Tuning a minibinder against a RadC-like JAB domain

The starting design is an 84-residue minibinder that lays one strand and one helix against a RadC-like JAB domain-containing protein from Halanaerobium. Every structure and binding effect described here is computed, not measured.

Target sequence: MVKNYKNKILRTYRKINSTERAVHLFCSVIHFDRRDSKMLAAVAIDPDKKLTTLKIIDQSFDAKNAAPGEIFSKINIDPGSRLIFAQNKFDLPEPSLAEIRFAKNLKEAAELMGIQFIDYLSIAEYDNYLSFKDSKYIKF

Starting binder: MLRVQFEVSRSHAEIFKERLEVLKERARERGITMTINFIEDEKDPNRLEVRIYLEPENSDDNDEAIIEIASEIFEVAPDVQRAQ

The two are predicted to dock like this:
């Protein structure tokens, strides 16, 4: 029986206080698990971890050629917001070197803009994902 | 309030606006005001930034309805699905 995680996220999403909740949001709302192109997206949360913004940043994401500085020119973020970024993966969640480099540069750009970079997620499925923070691909 | 943002091509915008009007009425029936803005890119008028704001009419919990409507927005968005 295919899990209906759409119902699960609808019941528990009030605060994005875990990696699992963030992943389920990207999958059930932005539909990351149904894409056949690489995408980059972000969610913003307020200090109480309540969701404030959902944005698809790039619908043909290529980490080798992406420009982190241009990403922030497209995001309309309220003061005090905190960002969780995510990319989708087709097979396994483990990132390429280019993806790790992009995420590191993205974190540096966010910090220069005074924006709190919470995490960068790599999502293959709703139950097959990793956090760059927890996996230590990026120093926090 | 929840803000939803993404890009659509101008060629898809009119059909998308029609789909959004249906969602806007459904949202209103659930006590949620949907505000929709299309903003032209300065460099390429065929690229439109869509900004959609979902705001509850009451101060109380409509978080489930808001996120469900957001999911429906991404379901009908022309450039979020697989390209053929």
């Amino acid at each position: 029986m295919v899990k209906n995680y759409k119902n699960k996220i609808l019941r528990t999403y009030r605060k994005i206080n875990s990696t699992e909740r963030a992943v389920h949001l990207f999958c059930s709302v932005i539909h990351f698990d149904r894409r056949d192109s690489k995408m980059l997206a972000a969610v913003a949360i307020d200090p109480d971890k309540k969701l404030t913004t959902l944005k698809i940043i790039d619908q043909s994401f290529d980490a080798k050629n992406a420009a982190p500085g241009e990403i922030f020119s497209k995001i309309n973020i309220d003061p005090g917001s905190r960002l969780i970024f995510a990319q989708n993966k087709f097979d396994l969640p483990e990132p390429s070197l280019a993806e790790i480099r992009f995420a590191k540069n993205l974190k540096e750009a966010a910090e220069l803009m005074g924006i709190q970079f919470i995490d960068y997620l790599s999502i293959a499925e709703y139950d097959n994902y990793l956090s760059f923070k927890d996996s230590k691909y990026i120093k926090f | 309030m929840l803000r939803v943002q993404f890009e659509v091509s101008r060629s898809h915008a009119e059909i998308f606006k029609e789909r959004l009007e249906v969602l806007k009425e459904r949202a209103r029936e659930r006590g949620i005001t949907m505000t929709i803005n299309f903003i032209e890119d300065e460099k390429d008028p065929n690229r439109l930034e869509v900004r959609i704001y979902l705001e509850p009419e009451n101060s109380d919990d409509n978080d489930e309805a808001i996120i469900e409507i957001a999911s429906e927005i991404f379901e009908v968005a022309p450039d979020v699905q697989r390209a053929q």

The binder's first strand pairs with a target strand, its R3 and Q5 making backbone hydrogen bonds to target T52, L54 and I56. On the binder's second helix, I67 rests on target L10, Y13 and V29, and F74 on target V29, I30, L54 and I56. Each trial makes two swaps in the parent, the best binder so far.

Trial 1 makes E64->I/A83->Y on the helix, where E64 lies against target L10 and A83 grazes target D36. Predicted affinity stays about the same. I64 still meets target L10 and Y83 reaches target R34, but the added nonpolar surface appears to earn little.

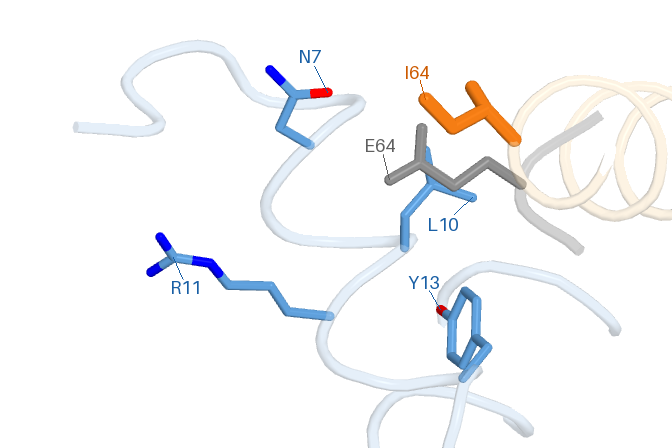
E64->I beside target L10, R11 and Y13, with the old side chain gray, the new one orange and target residues blue. These views use one predicted model apiece and draw its polar contacts as dashes; the description keeps to bonds found in a majority of the models.

Trial 2 makes R51->Q/I67->V. R51, on the third strand, contacts target N76, and I67 contacts target L10, Y13 and V29. The variant is predicted to bind much like the parent. Q51 only brushes target N76 and V67 loses target V29, so both contacts seem dispensable.

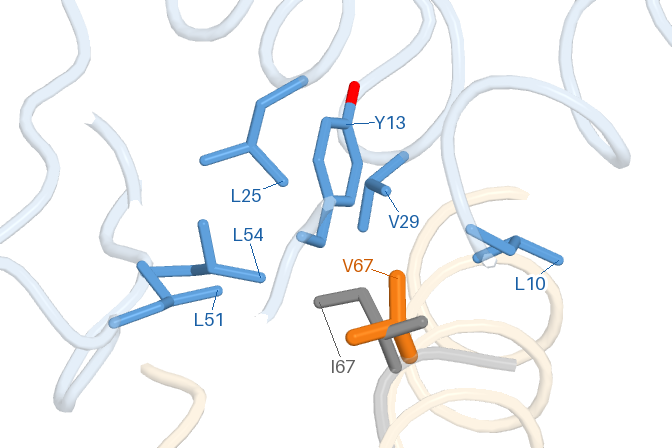
I67->V with target L10, Y13 and V29.

Trial 3, E49->D/I67->V, shortens the same isoleucine along with a third-strand glutamate that forms a salt bridge to target K55. Introducing the pair is expected to leave binding intact. The bridge fades, V67 only skims target R14 and V29, and binder E7 gains a backbone hydrogen bond to target Q59, which may offset the losses.

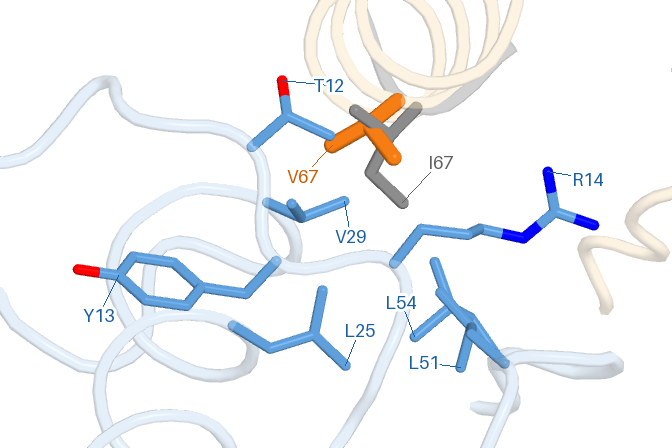
I67->V with target Y13, R14 and V29.

Trial 4 makes E64->L/V80->F at helix positions touching target L10 and R35, respectively. The prediction is affinity-neutral. L64 hardly reaches target L10, while F80 spreads over target R35, M39, I56 and Q59. The contacts do not explain why this brings no gain.

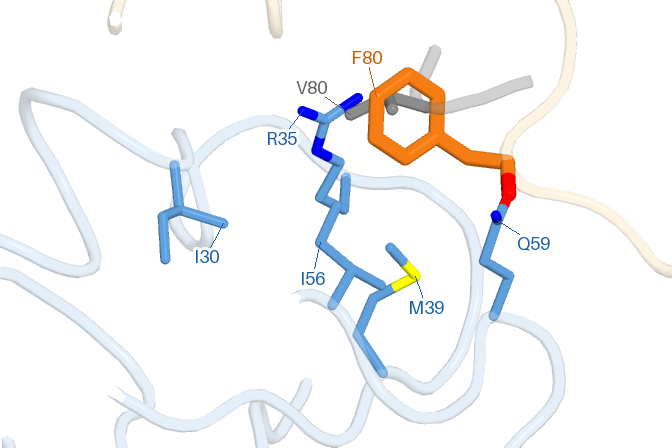
V80->F among target R35, M39, I56 and Q59.

Trial 5 makes R47->E/A70->K. R47, on the third strand, sits near the like-charged target K74, and A70, on the helix, lightly touches target V29 and L54. Predicted affinity goes down sharply, and the binder can no longer be placed reliably. A long, charged lysine facing nonpolar residues is the likelier cause, though the swaps are not tested apart.

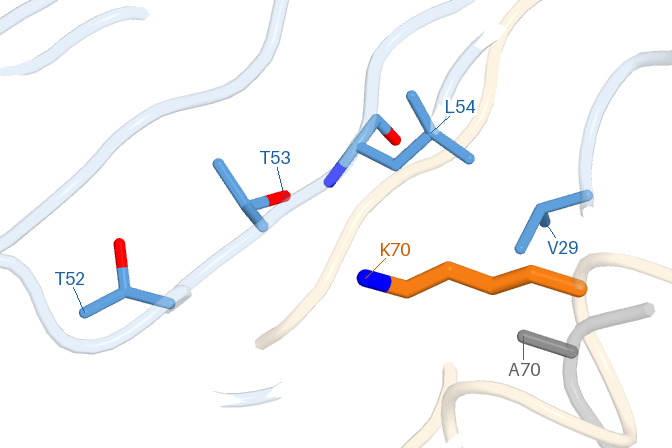
A70->K near target V29 and L54.

Trial 6 makes F6->W/I67->D. F6, on the first strand, grazes target I56, while I67 lies on target L10, Y13 and V29. The variant is predicted to be a far weaker binder than the parent. W6 settles against target I56, D67 trades its packing for a salt bridge to target R14, and binder S71 leaves target V29. A carboxylate probably suits this largely nonpolar patch poorly, although the tryptophan may share the blame.

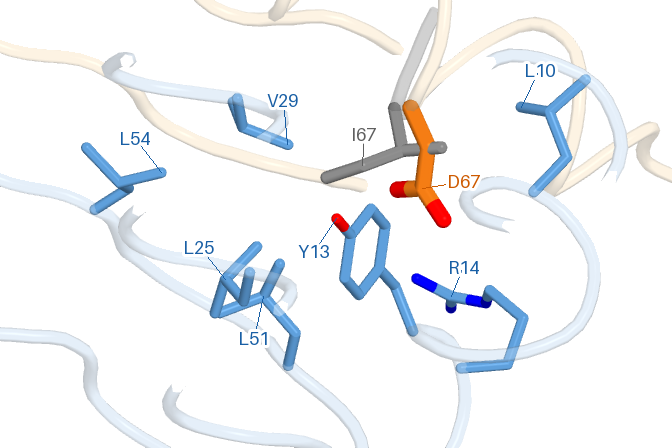
I67->D with target L10, Y13, R14 and V29.

Trial 7 makes L2->E/V4->A on the pairing strand. L2 runs along target L51 through L54, and V4 just reaches target L54. Introducing these swaps is expected to lower binding greatly. No dependable bound arrangement emerges, perhaps because the paired strands need nonpolar side chains to shield their hydrogen bonds from water.

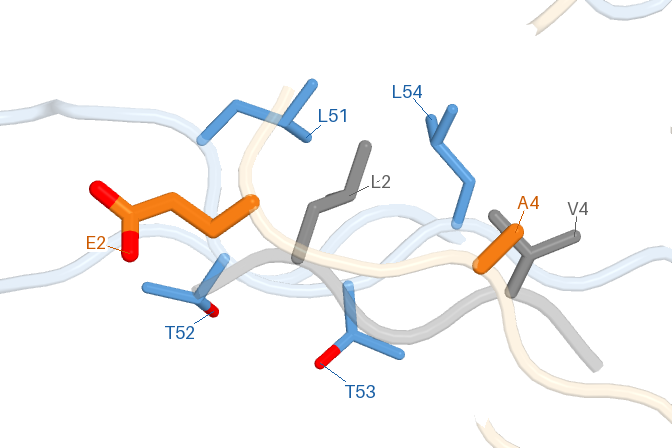
L2->E/V4->A opposite target L51, T52, T53 and L54.

Trial 8 makes D63->P/A83->E at opposite ends of the helix. D63 touches target Y13 and R14, and A83 grazes target D36. The pair is computed to be affinity-neutral. P63 keeps target Y13, and E83 finds no lasting partner. Proline is often tolerated near the start of a helix, which may apply here.

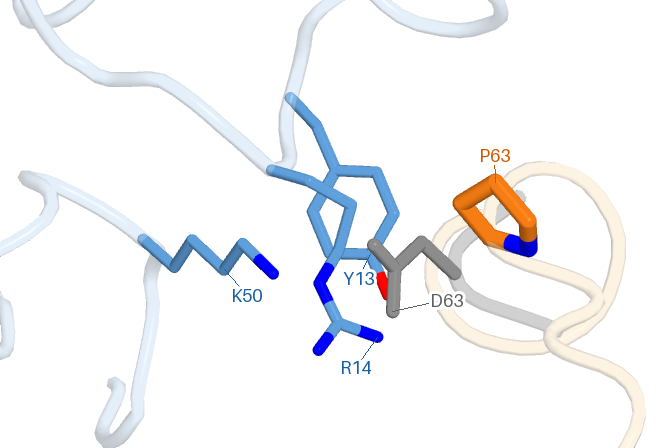
D63->P beside target Y13, R14 and K50.

Trial 9 makes I67->M/P78->F on the helix. I67 sits on target L10, Y13 and V29, whereas P78 has no regular contact. Predicted affinity goes up, and this variant replaces the starting design as parent. The binder shifts, bringing M67 onto target M1 and L51, and F78 onto target R35. Binder M1 and S71 gain hydrogen bonds to target R14 and K3, respectively. Flexible methionine may suit the new seating, and replacing proline may steady the helix, but neither swap can be credited alone.

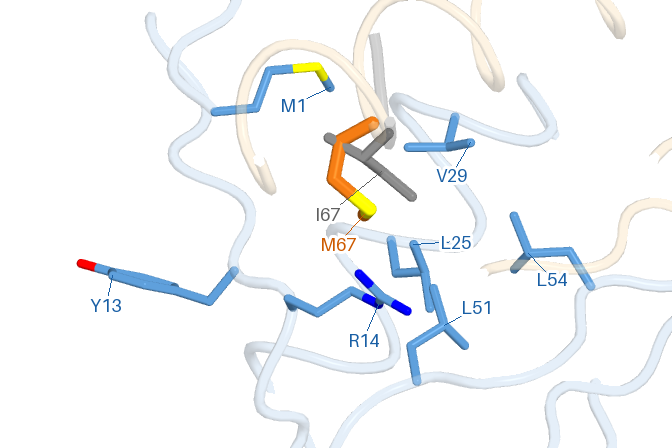
I67->M with target M1, Y13, V29 and L51.

Trial 10 makes L2->N/I66->N. L2 now rests on target L51 and T52, and I66, on the helix, brushes target R14. The variant is modelled as a much weaker binder than the parent. N2 makes a backbone hydrogen bond to target T52 but lacks leucine's packing, N66 has no stable contact, and binder M67 and E68 leave target M1. As in trial 7, a polar residue at position 2 is a plausible cause.

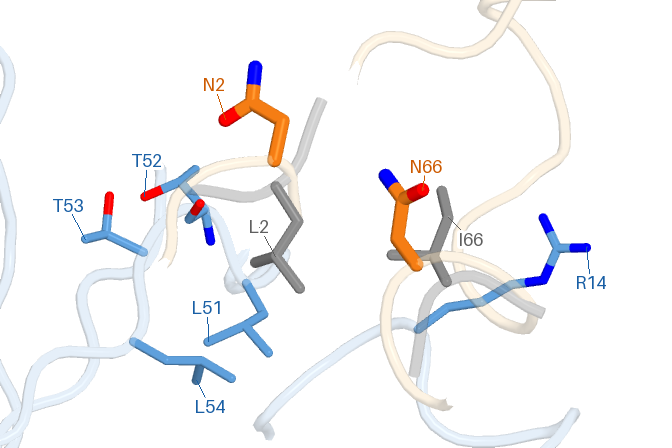
L2->N/I66->N with target R14, L51 and T52.

Trial 11, E49->D/I66->V, shortens the salt-bridge partner of target K55 and the isoleucine grazing target R14. Introducing both is predicted to leave binding essentially unchanged. V66 keeps its light touch and D49 again gives up the bridge, suggesting that this ion pair contributes little.

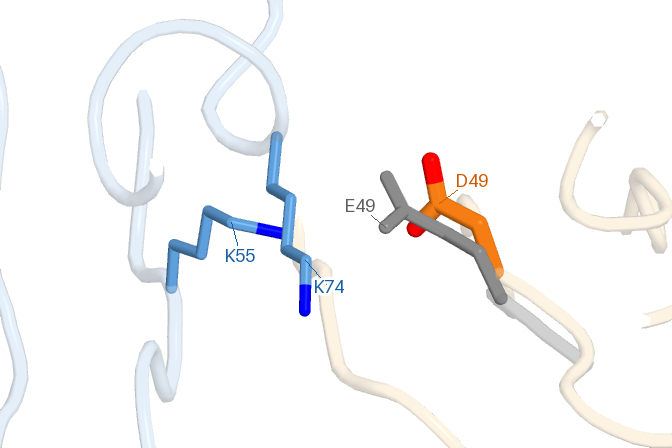
E49->D near target K55 and K74.

Trial 12 makes D63->W/A70->W. D63 forms a salt bridge with target R14, and A70 lies just within reach of target V29 and L54. The prediction is strongly affinity-reducing. Yet W63 contacts target Y13, R14 and L51, and W70 contacts target V29, L51 and L54. Their bulk may displace better interactions, since the salt bridge disappears, binder L2 leaves target L51, and binder S71 leaves target V29.

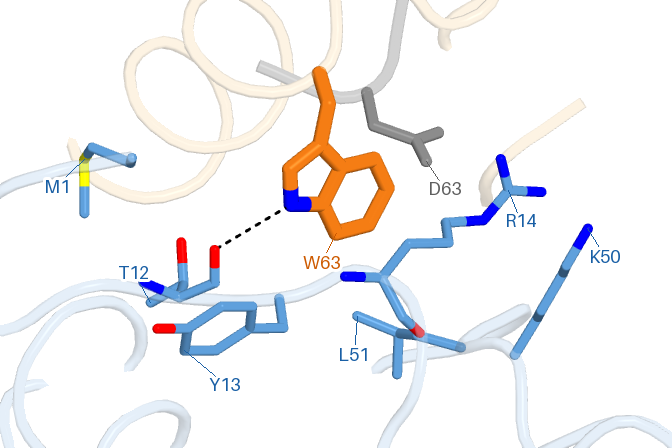
D63->W among target T12, Y13, R14 and L51.

Trial 13 makes L2->F/F78->M, where L2 touches target L51 and T52, and F78 touches target R35. Predicted affinity holds about level. F2 keeps its partners and adds target R14 and L54, while M78 meets target H31 and R35. Both sites appear to accept another sizeable hydrophobic residue.

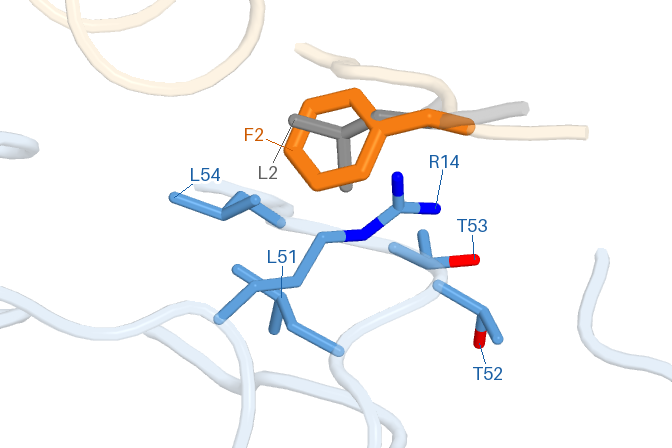
L2->F against target R14, L51, T52 and L54.

Trial 14 makes R3->F/M67->E. Besides pairing the strands, R3 hydrogen-bonds to the backbone of target N76, and M67 lies on target M1 and L51. The variant is predicted to be a weaker binder than the parent. F3 preserves the pairing but loses the bond to target N76, and E67 moves to target Y13. Either the missing bond or the charge at position 67 could account for the decline.

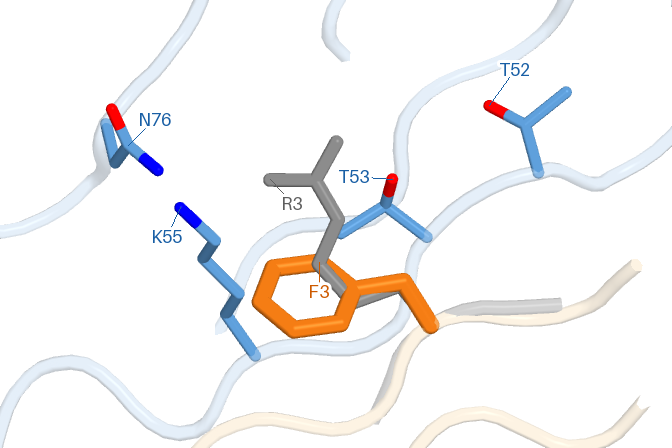
R3->F with target T52, T53, K55 and N76.

Trial 15 makes V4->I/A77->H. V4 scarcely meets target L54, and A77, on the helix, has no consistent partner. Introducing the pair is expected to raise binding, and the variant becomes the parent. Binder I4 and L2 now both press on target L54, H77 hydrogen-bonds to target Q59, and F78 moves from target R35 to H31. Tighter strand packing and the new polar contact may both contribute.

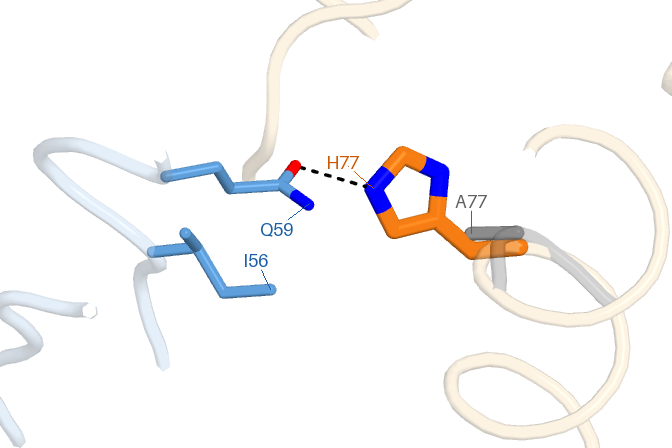
A77->H beside target I56 and Q59.

Trial 16 makes E49->D/F74->G. E49 pairs with target K55, and F74 nestles among target V29, I30, L54 and I56. The pair is computed to be severely affinity-reducing, with no trustworthy placement of the binder. Because E49->D is tolerated in two earlier pairings, the likely cause is glycine, which removes the aromatic ring and tends to loosen a helix.

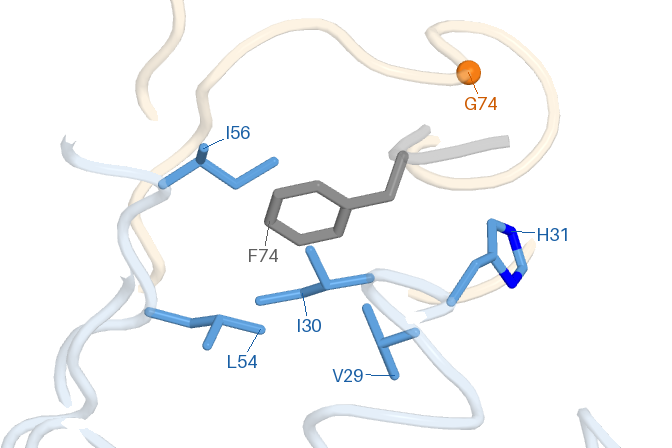
F74->G facing target V29, I30, L54 and I56.

The best design comes from trial 15 and carries V4->I/I67->M/A77->H/P78->F. It is predicted to bind far better than the starting design, through a confidently modelled interface.

Final binder: MLRIQFEVSRSHAEIFKERLEVLKERARERGITMTINFIEDEKDPNRLEVRIYLEPENSDDNDEAIMEIASEIFEVHFDVQRAQ

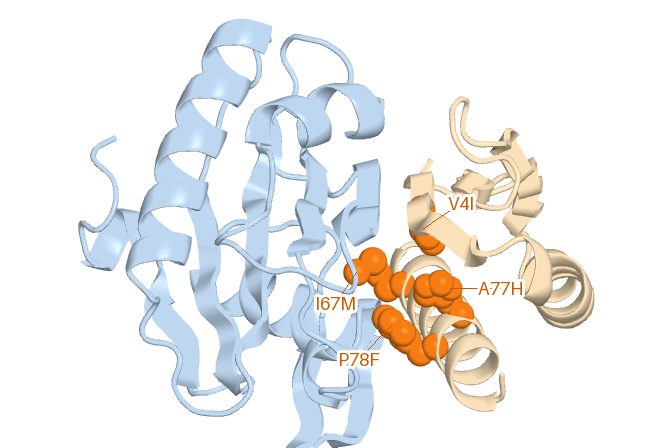
The final complex, with the target pale blue, the binder pale orange and side chains that differ from the start as orange spheres.

For this target, the predictions favor a binder strand paired through positions 3 and 5 with target T52 to I56, backed by leucine or phenylalanine at 2. On the helix, they favor phenylalanine at 74 to cover target V29, I30, L54 and I56. The predicted gains come in pairs: methionine at 67 with a large hydrophobic residue at 78, and isoleucine at 4 with a hydrogen-bonding histidine at 77. Binder positions 49, 51, 64, 80 and 83 appear more forgiving.

Judging from paired swaps, the predictions disfavor polar residues at binder position 2, acids at 67, long or bulky side chains at 70 and loss of the ring at 74. They favor a close nonpolar fit beside the paired strands, and extra contacts alone do not ensure a gain.